The target, a thioredoxin-like protein from Tenacibaculum: MNKSKNHYLGVREYIWILFCFTFLIGCSKRNETDFSKKALQDILVTKAGDSIKVEDVFALNTDKKLVFNIWASWCKDCLNSIPKNNTLMREYSDFHYINISIDKNYMEWSKALHKYDVFGDHYYLPSGWDGDFSEFLQLDWIPRYLIVNEDKTIEVFDCTRLKENVLDNTLKN

The starting binder, a 113-residue nanobody: QVQLQESGGGLVQAGGSLRLSCAASGNISSKAPMGWYRQAPGKEREFVAAIYSGDITNYADSVKGRFTISRDNAKNTVYLQMNSLKPEDTAVYYCASLRNNYWGQGTQVTVSS

Structure prediction before any mutation:
Amino acid sequence: MNKSKNHYLGVREYIWILFCFTFLIGCSKRNETDFSKKALQDILVTKAGDSIKVEDVFALNTDKKLVFNIWASWCKDCLNSIPKNNTLMREYSDFHYINISIDKNYMEWSKALHKYDVFGDHYYLPSGWDGDFSEFLQLDWIPRYLIVNEDKTIEVFDCTRLKENVLDNTLKN
Amino acid sequence: QVQLQESGGGLVQAGGSLRLSCAASGNISSKAPMGWYRQAPGKEREFVAAIYSGDITNYADSVKGRFTISRDNAKNTVYLQMNSLKPEDTAVYYCASLRNNYWGQGTQVTVSS
Repeated sequence: MNKSKNHYLGVREYIWILFCFTFLIGCSKRNETDFSKKALQDILVTKAGDSIKVEDVFALNTDKKLVFNIWASWCKDCLNSIPKNNTLMREYSDFHYINISIDKNYMEWSKALHKYDVFGDHYYLPSGWDGDFSEFLQLDWIPRYLIVNEDKTIEVFDCTRLKENVLDNTLKN
Repeated sequence: QVQLQESGGGLVQAGGSLRLSCAASGNISSKAPMGWYRQAPGKEREFVAAIYSGDITNYADSVKGRFTISRDNAKNTVYLQMNSLKPEDTAVYYCASLRNNYWGQGTQVTVSS
């Protein structure tokens, strides 16, 4: 057992408390405003099987803010969010919705897209948890949302739930 | 019509190496996402490795650092270099065209202790 003063709770209990607190808040205070070059150079795979860079998503979508949804087909919280997200996304049509999957392989992602009705554009991230994009996001939980302005600056860096007030506040800007 | 033909399987001692080949013919693009899966007796088929356009790759955790997927686009062939083989790697190995869900017939790899 670690004997330092900062372990008044056991390490296992501290991890549980931090996990529950972050989950209940929905958006954390982690904040970055600009993508790193390494994150922009990470690779996405399209439904057609073509490899593109993360930065190419911005080049394809210049007229609206982008909402990224980082998800996977094995993620129960991601799947449970789909019906509510779809309703919200159809209401908030002033955004482009970009779904990036961190499934373990392409085939599991492709099967999930046939099984679940996920609104928006779809990409697979072969680097998963361990690539430059996920490292830049400090990705430790999914579903993960971010909102990116038309000029590629990050308006919302880290949310675990997509809600009306978050979308409304970004549209005021 | 698409045909995938695996070759290069066989019997090898633990710690040894094998190279599997998958020759693709028909209407499969030489840049299409391709992969290797394996199935051990009594187990479900599992992902091993995939290669995407631009030679982007990913691997199952159990094979990272030991296996390497590669592609020769001129020959329309995908390879799996398997090093430091373990008895747990014993399986039928299948080549797959991931986008189209086409599969080869499989090649047996047996790793003896």

The site combined a target segment from Ile43 to Ser51, a loop and helix from Lys104 to Lys111, and a patch around Tyr124 and Pro126. The binder's CDR2 spanned all three through Tyr52, Ser53, Ile56 and Asn58. Pro33 in CDR1 lay against target Gly49, while Leu98 and Arg99 in CDR3 met target Tyr106 and Ala48. From the framework, Tyr37 and Phe47 engaged target Asn105, and Trp103 rested on target Met107.

All structures and outcomes here were computed, and none was measured in the laboratory. Numbering runs sequentially along each chain and follows no antibody scheme. Each trial mutated the best binder so far, called the reference, and was compared with it.

## Trial 1: Ser53 and Ile56

The first variant carried Ser53 to His and Ile56 to Met, and its predicted binding was far weaker than that of the reference. Ser53 had hydrogen-bonded to the side chain and backbone of target Ser51, and Ile56 had rested against target Ile43 and Pro126. The variant could not be placed reliably. Histidine may have crowded a close polar contact, but the two effects were not separated.

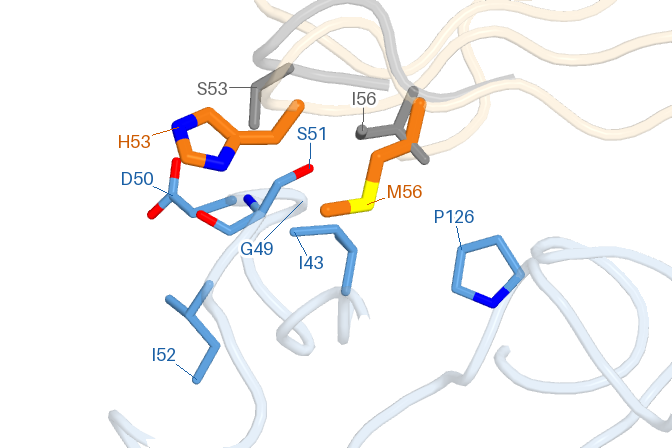
Ser53 to His and Ile56 to Met, overlaid on the earlier pose, with old side chains in gray, new ones in orange, and target residues including Ile43, Ser51 and Pro126 in blue. Dashes in these pictures mark polar contacts in a single prediction; the text counts only contacts that most of the models share.

## Trial 2: Pro33 and Tyr52

Pro33 to Thr with Tyr52 to Phe sharply lowered predicted affinity. Pro33 had touched target Gly49, while Tyr52 had sat among target Val45, Tyr106, Tyr124 and Pro126. No dependable complex emerged, so the cost could have come from losing proline's rigidity, tyrosine's hydroxyl or both.

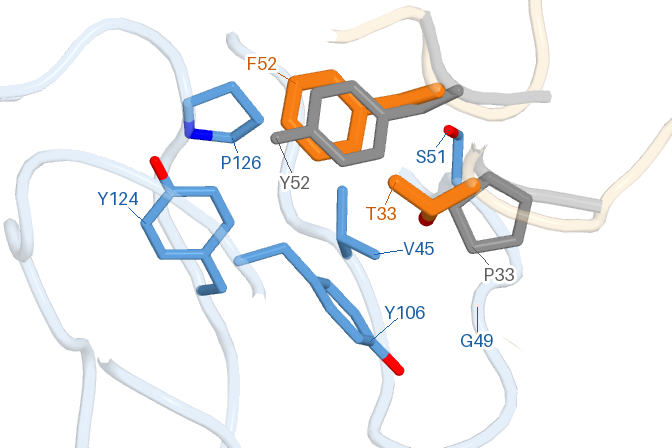
Pro33 to Thr and Tyr52 to Phe, overlaid on the earlier pose, near target Val45, Gly49, Tyr106 and Tyr124.

## Trial 3: Ile56

Following Ile56 to Arg, modelled binding was greatly reduced. The new arrangement was uncertain, but isoleucine's partners, target Ile43 and Pro126, formed a nonpolar surface that probably suited a long, charged side chain poorly.

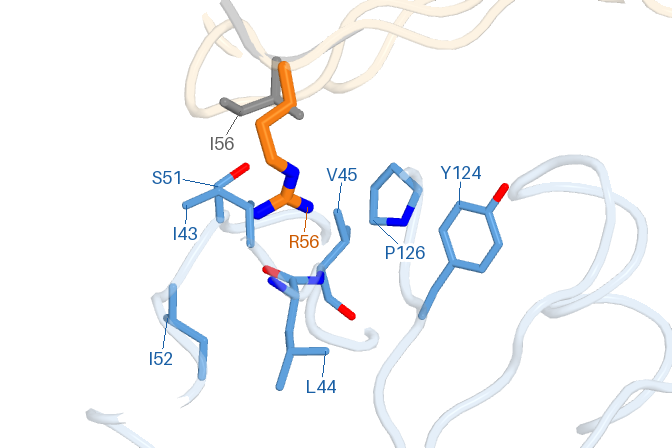
Ile56 to Arg, overlaid on the earlier pose, near target Ile43, Val45 and Pro126.

## Trial 4: Asn58 and Arg99

With Asn58 to Pro and Arg99 to Leu, the predicted association deteriorated severely. Asn58 had hydrogen-bonded to target Tyr124 and the backbone of Pro126, and Arg99 to the backbone of target Ala48. The variant had no trustworthy placement. Proline lacks asparagine's polar side chain and can distort a strand, although this trial alone could not assign blame.

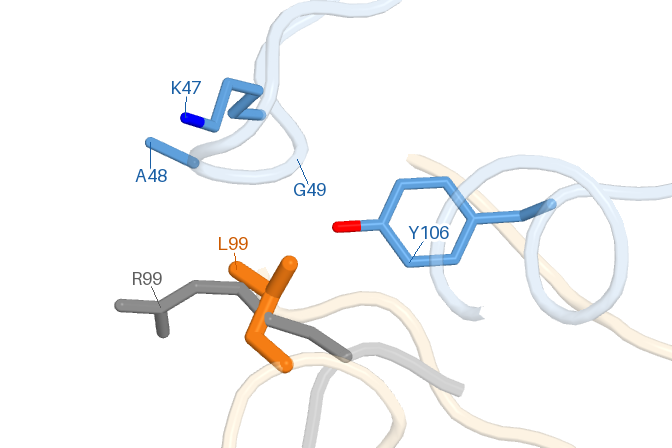
Arg99 to Leu beside target Lys47, Ala48, Gly49 and Tyr106.

## Trial 5: Ile56 and Asn101

With Ile56 to Val and Asn101 to Leu in place, computed binding was about the same as for the reference. The shorter valine kept target Ile43 but no longer reached Pro126. Leucine settled against target Met107, which Asn101 had only grazed. A small loss and gain may have cancelled, or neither mattered much. The starting design remained the reference.

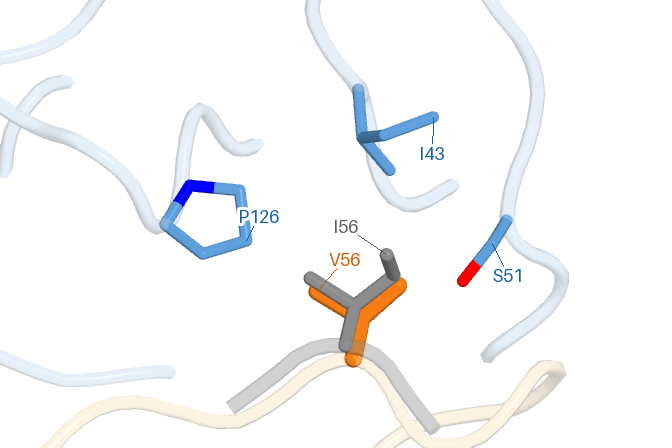
Ile56 to Val beside target Ile43, Ser51 and Pro126.

## Trial 6: Ala32 and Asn101

With Ala32 to Asp and Asn101 to Asp, the binder was predicted to hold the target far more firmly, and both mutations were carried forward. Their own contacts did not explain this: before and after, position 32 had no steady partner and position 101 only brushed target Met107. Binder Ser53 gained a hydrogen bond to the backbone of target Gly49. A loop adjustment or the added negative charge may have helped, but neither mutation could be credited alone.

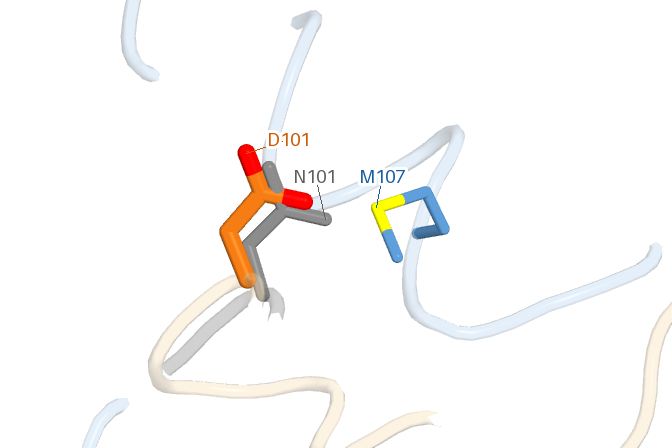
Asn101 to Asp beside target Met107.

## Trial 7: Pro33 and Arg99

This variant combined Pro33 to Phe with Arg99 to Asp, and its modelled binding was far weaker than that of the new reference. Pro33 had lain against target Gly49 and Tyr106, and Arg99 against target Ala48. Without a reliable structure, crowding by the phenyl ring and an unfavorable carboxylate near the target loop both remained conjecture.

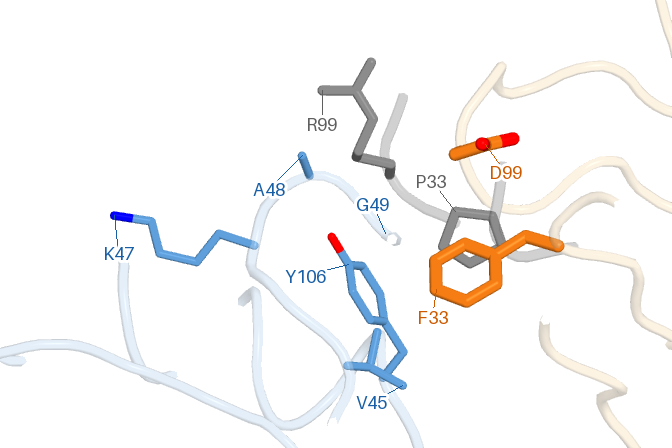
Pro33 to Phe and Arg99 to Asp near target Ala48, Gly49 and Tyr106.

## Trial 8: Tyr52

Tyr52 to Leu lowered expected affinity substantially. The tyrosine had bridged target Val45, Tyr106, Tyr124 and Pro126, and the leucine variant could not be positioned with confidence. Hydrophobicity alone seemed insufficient, perhaps because leucine lacks the reach and flat face of tyrosine.

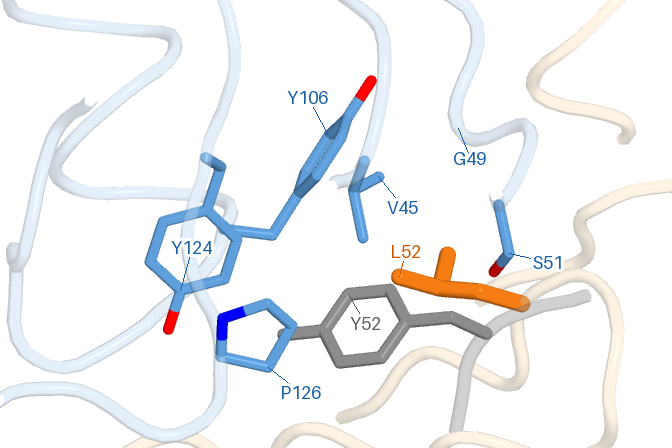
Tyr52 to Leu among target Val45, Tyr106, Tyr124 and Pro126.

## Trial 9: Arg99

Following Arg99 to Trp, predicted binding was much reduced. Arginine had leaned on target Ala48, whereas tryptophan also reached target Lys47 and Tyr106. The wider contact did not account for the loss, though the rigid indole may have fitted awkwardly.

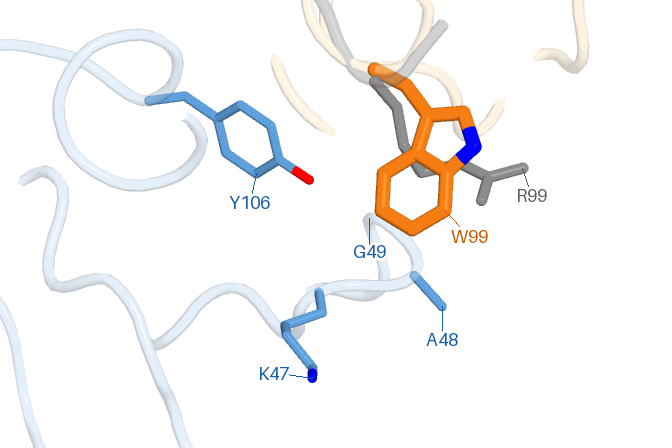
Arg99 to Trp beside target Lys47, Ala48 and Tyr106.

## Trial 10: Tyr52 and Ser53

With Tyr52 to Trp and Ser53 to Met, the computed association worsened greatly. Tyr52 had nestled by target Tyr106 and Tyr124, and Ser53 had hydrogen-bonded to target Gly49 and Ser51. No credible binding mode was found. Enlarging both neighbors while removing their hydroxyls plausibly spoiled the fit of CDR2.

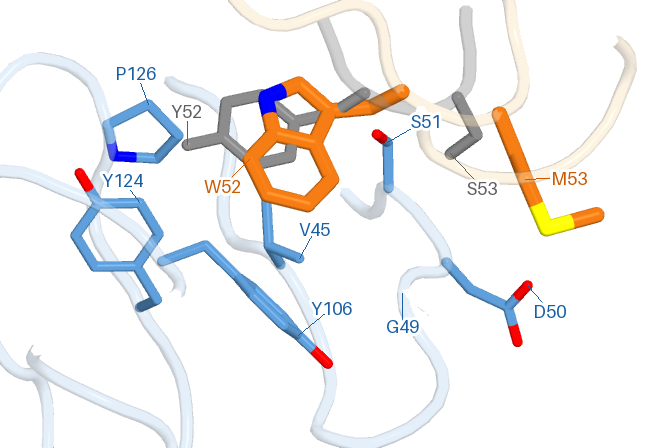
Tyr52 to Trp and Ser53 to Met near target Gly49, Ser51, Tyr106 and Tyr124.

## Trial 11: Asp101

With Asp101 to Glu in place, predicted binding was stronger than for the reference, and the mutation was kept. Aspartate had hardly reached target Met107. Glutamate, longer by a methylene, lay against it and formed a salt bridge with target Lys111, so the extra reach probably helped. Binder Tyr37 also gained contact with Met107, while Ser53 lost its bond to target Gly49.

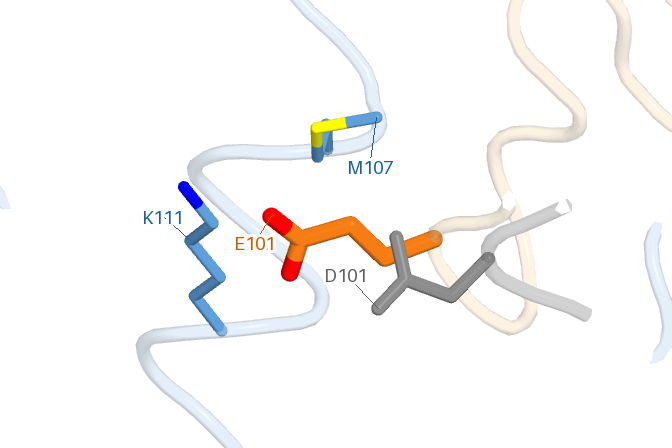
Asp101 to Glu beside target Met107 and Lys111.

## Trial 12: Glu101

With Glu101 to Val, the modelled binder held the target about as firmly, and Glu101 stayed in the reference. Valine preserved the contact with target Met107 but gave up the salt bridge to Lys111. The charge pair therefore appeared dispensable, with packing on the methionine the feature both residues shared.

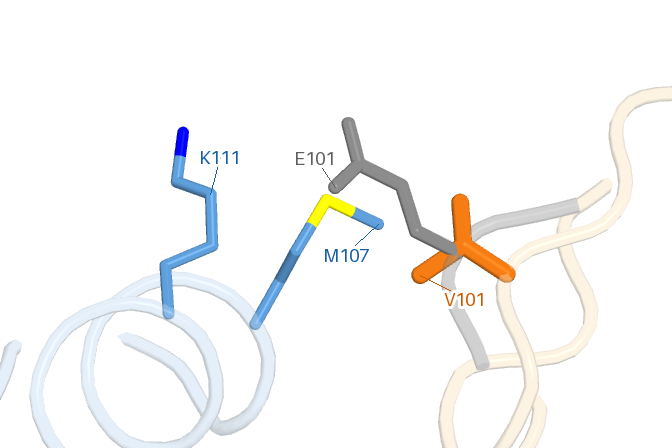
Glu101 to Val beside target Met107 and Lys111.

## Trial 13: Ser53

The Ser53 to Tyr variant was assessed next, and its computed binding was far weaker than that of the reference. Serine had touched target Asp50 and hydrogen-bonded with Ser51. Tyrosine merely rested on Ser51, and binder Asn58 lost its packing against target Pro126. The large ring probably displaced CDR2, disturbing more than its own position.

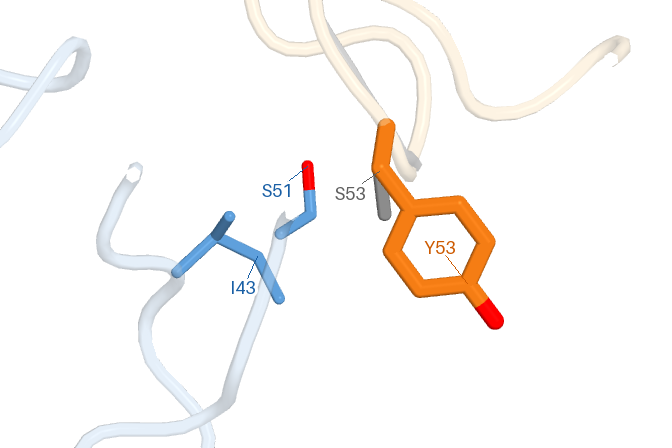
Ser53 to Tyr near target Ile43 and Ser51, with the old binder overlaid on the new pose.

## Trial 14: Arg99

Arg99 to Leu raised predicted affinity, and this variant became the reference. Arginine had been contacting target Ala48 and Tyr106. Leucine kept only Ala48, while binder Ser53 regained its bond to the backbone of target Gly49. A moderately sized nonpolar group seemed to suit the alanine better than arginine or tryptophan did. This also pointed to Asn58 to Pro as the likely problem in trial 4, although the background differed.

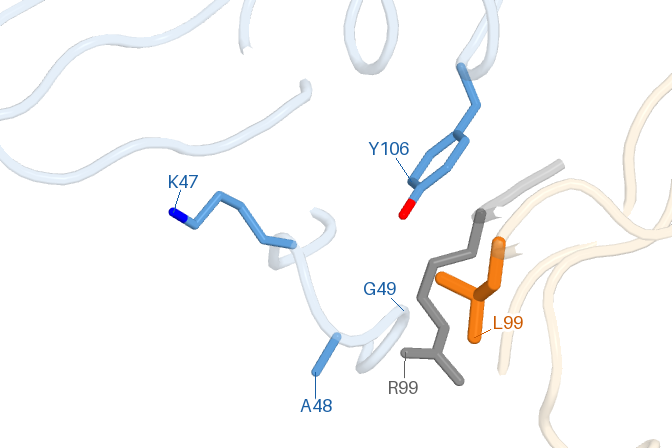
Arg99 to Leu near target Lys47, Ala48, Gly49 and Tyr106.

## Trial 15: Tyr52 and Leu98

Following Tyr52 to Glu and Leu98 to Gly, modelled binding fell steeply. Glutamate hydrogen-bonded to target Tyr124 and the backbone of Tyr106, but lost tyrosine's packing on Val45 and Tyr106. Leu98 had also pressed against target Tyr106, which glycine only skimmed. Binder Pro33 left target Gly49, and binder Ser53 lost bonds to target Ser51. The new polar contacts apparently could not compensate for this wider disruption.

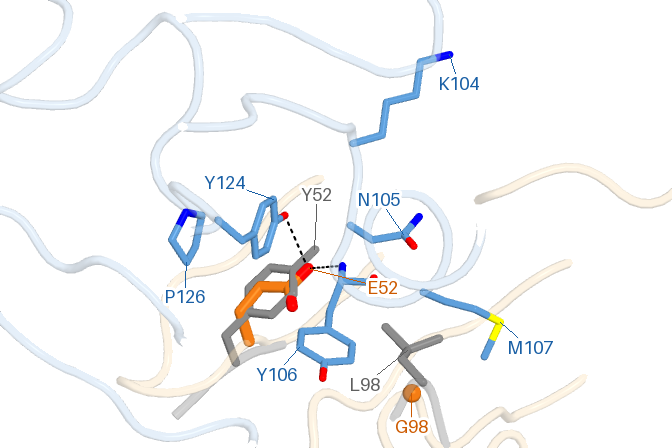
Tyr52 to Glu and Leu98 to Gly near target Asn105, Tyr106 and Tyr124, with the old binder overlaid on the new pose.

## Trial 16: Ser53

With Ser53 to Gly, the predicted association deteriorated. Glycine still bonded to target Gly49 and Ser51 through its backbone, but the bonds made by serine's hydroxyl were gone. The loss was milder than with tyrosine, suggesting that small size preserved the fit and that the hydroxyl added to it.

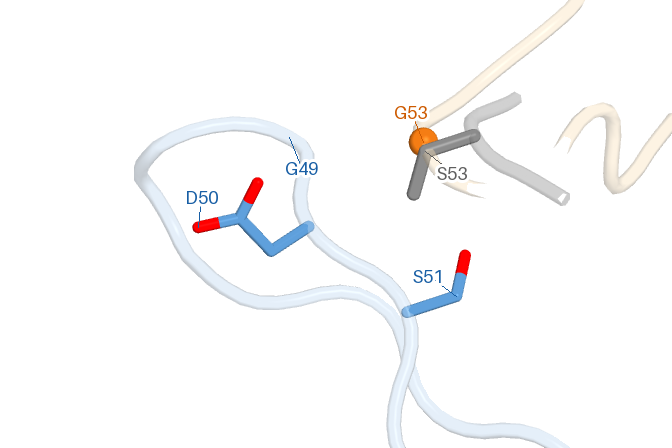
Ser53 to Gly beside target Gly49, Asp50 and Ser51.

## Trial 17: Lys31 and Asp55

With Lys31 to Asn and Asp55 to Gly in place, expected binding roughly matched that of the reference, and neither was kept. Position 31 only grazed target Gly49 in either form, and position 55 had no lasting contact. Binder Ser53 again lost its bond to Gly49, which suggested that this particular bond was not decisive.

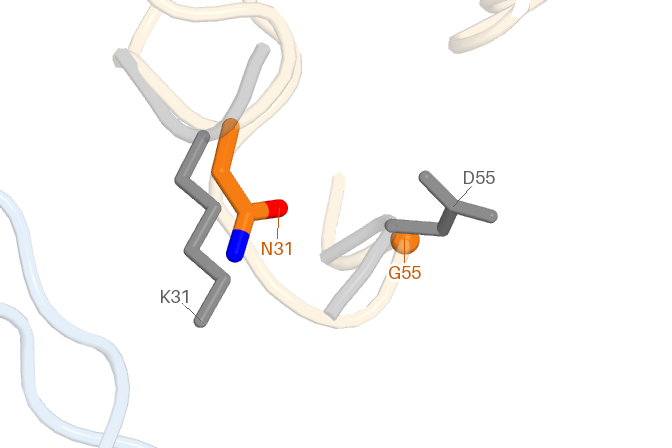
Lys31 to Asn and Asp55 to Gly, with no target residue close enough to be drawn.

## Trial 18: Tyr52

With Tyr52 to Leu, now made in the current reference, the binder was predicted to hold the target far less firmly. As in trial 8, replacing the ring between target Val45, Tyr106, Tyr124 and Pro126 left no reliable complex. The gains from Glu101 and Leu99 did not make up for it.

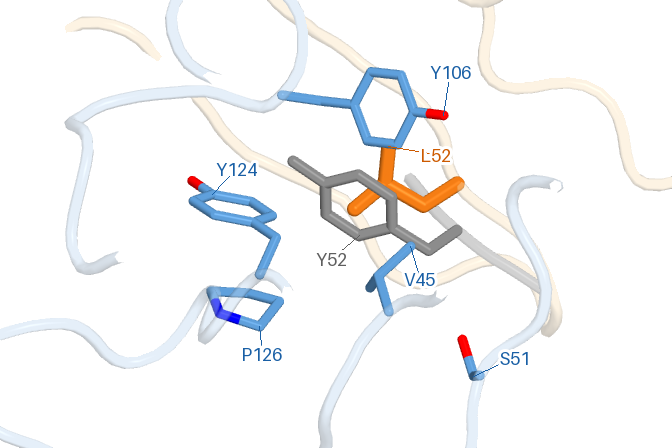
Tyr52 to Leu near target Val45, Ser51, Tyr106, Tyr124 and Pro126.

## The resulting design and the target's preferences

The best design overall came from trial 14: QVQLQESGGGLVQAGGSLRLSCAASGNISSKDPMGWYRQAPGKEREFVAAIYSGDITNYADSVKGRFTISRDNAKNTVYLQMNSLKPEDTAVYYCASLLNEYWGQGTQVTVSS

It differed from the start by Ala32 to Asp, Arg99 to Leu and Asn101 to Glu, the last by way of aspartate. Its predicted binding was far stronger, and its interface was modelled with confidence.

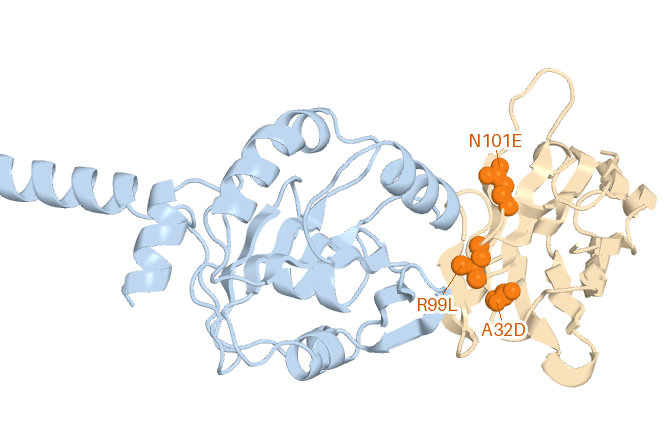
The whole final complex, with the target in pale blue, the binder in pale orange and the side chains that differ from the start as orange spheres.

The predictions favored an intact CDR2 core: tyrosine at 52 among target Val45, Tyr106, Tyr124 and Pro126, and a small hydrogen-bonding serine at 53 facing target Ser51. They also favored a branched nonpolar residue at 56 against target Ile43. Binder Pro33, Asn58 and Leu98 seemed worth preserving, though each was changed only alongside another mutation. The framework contacts from Tyr37, Phe47 and Trp103 went untested.

Around that core, the predictions favored leucine at 99 against target Ala48, and glutamate or valine at 101 against target Met107. Binder Asp32 belonged to the largest predicted gain, but its own share was unknown. The changes to avoid were replacing Tyr52, enlarging Ser53 or removing its hydroxyl, and placing arginine at 56 or tryptophan at 99.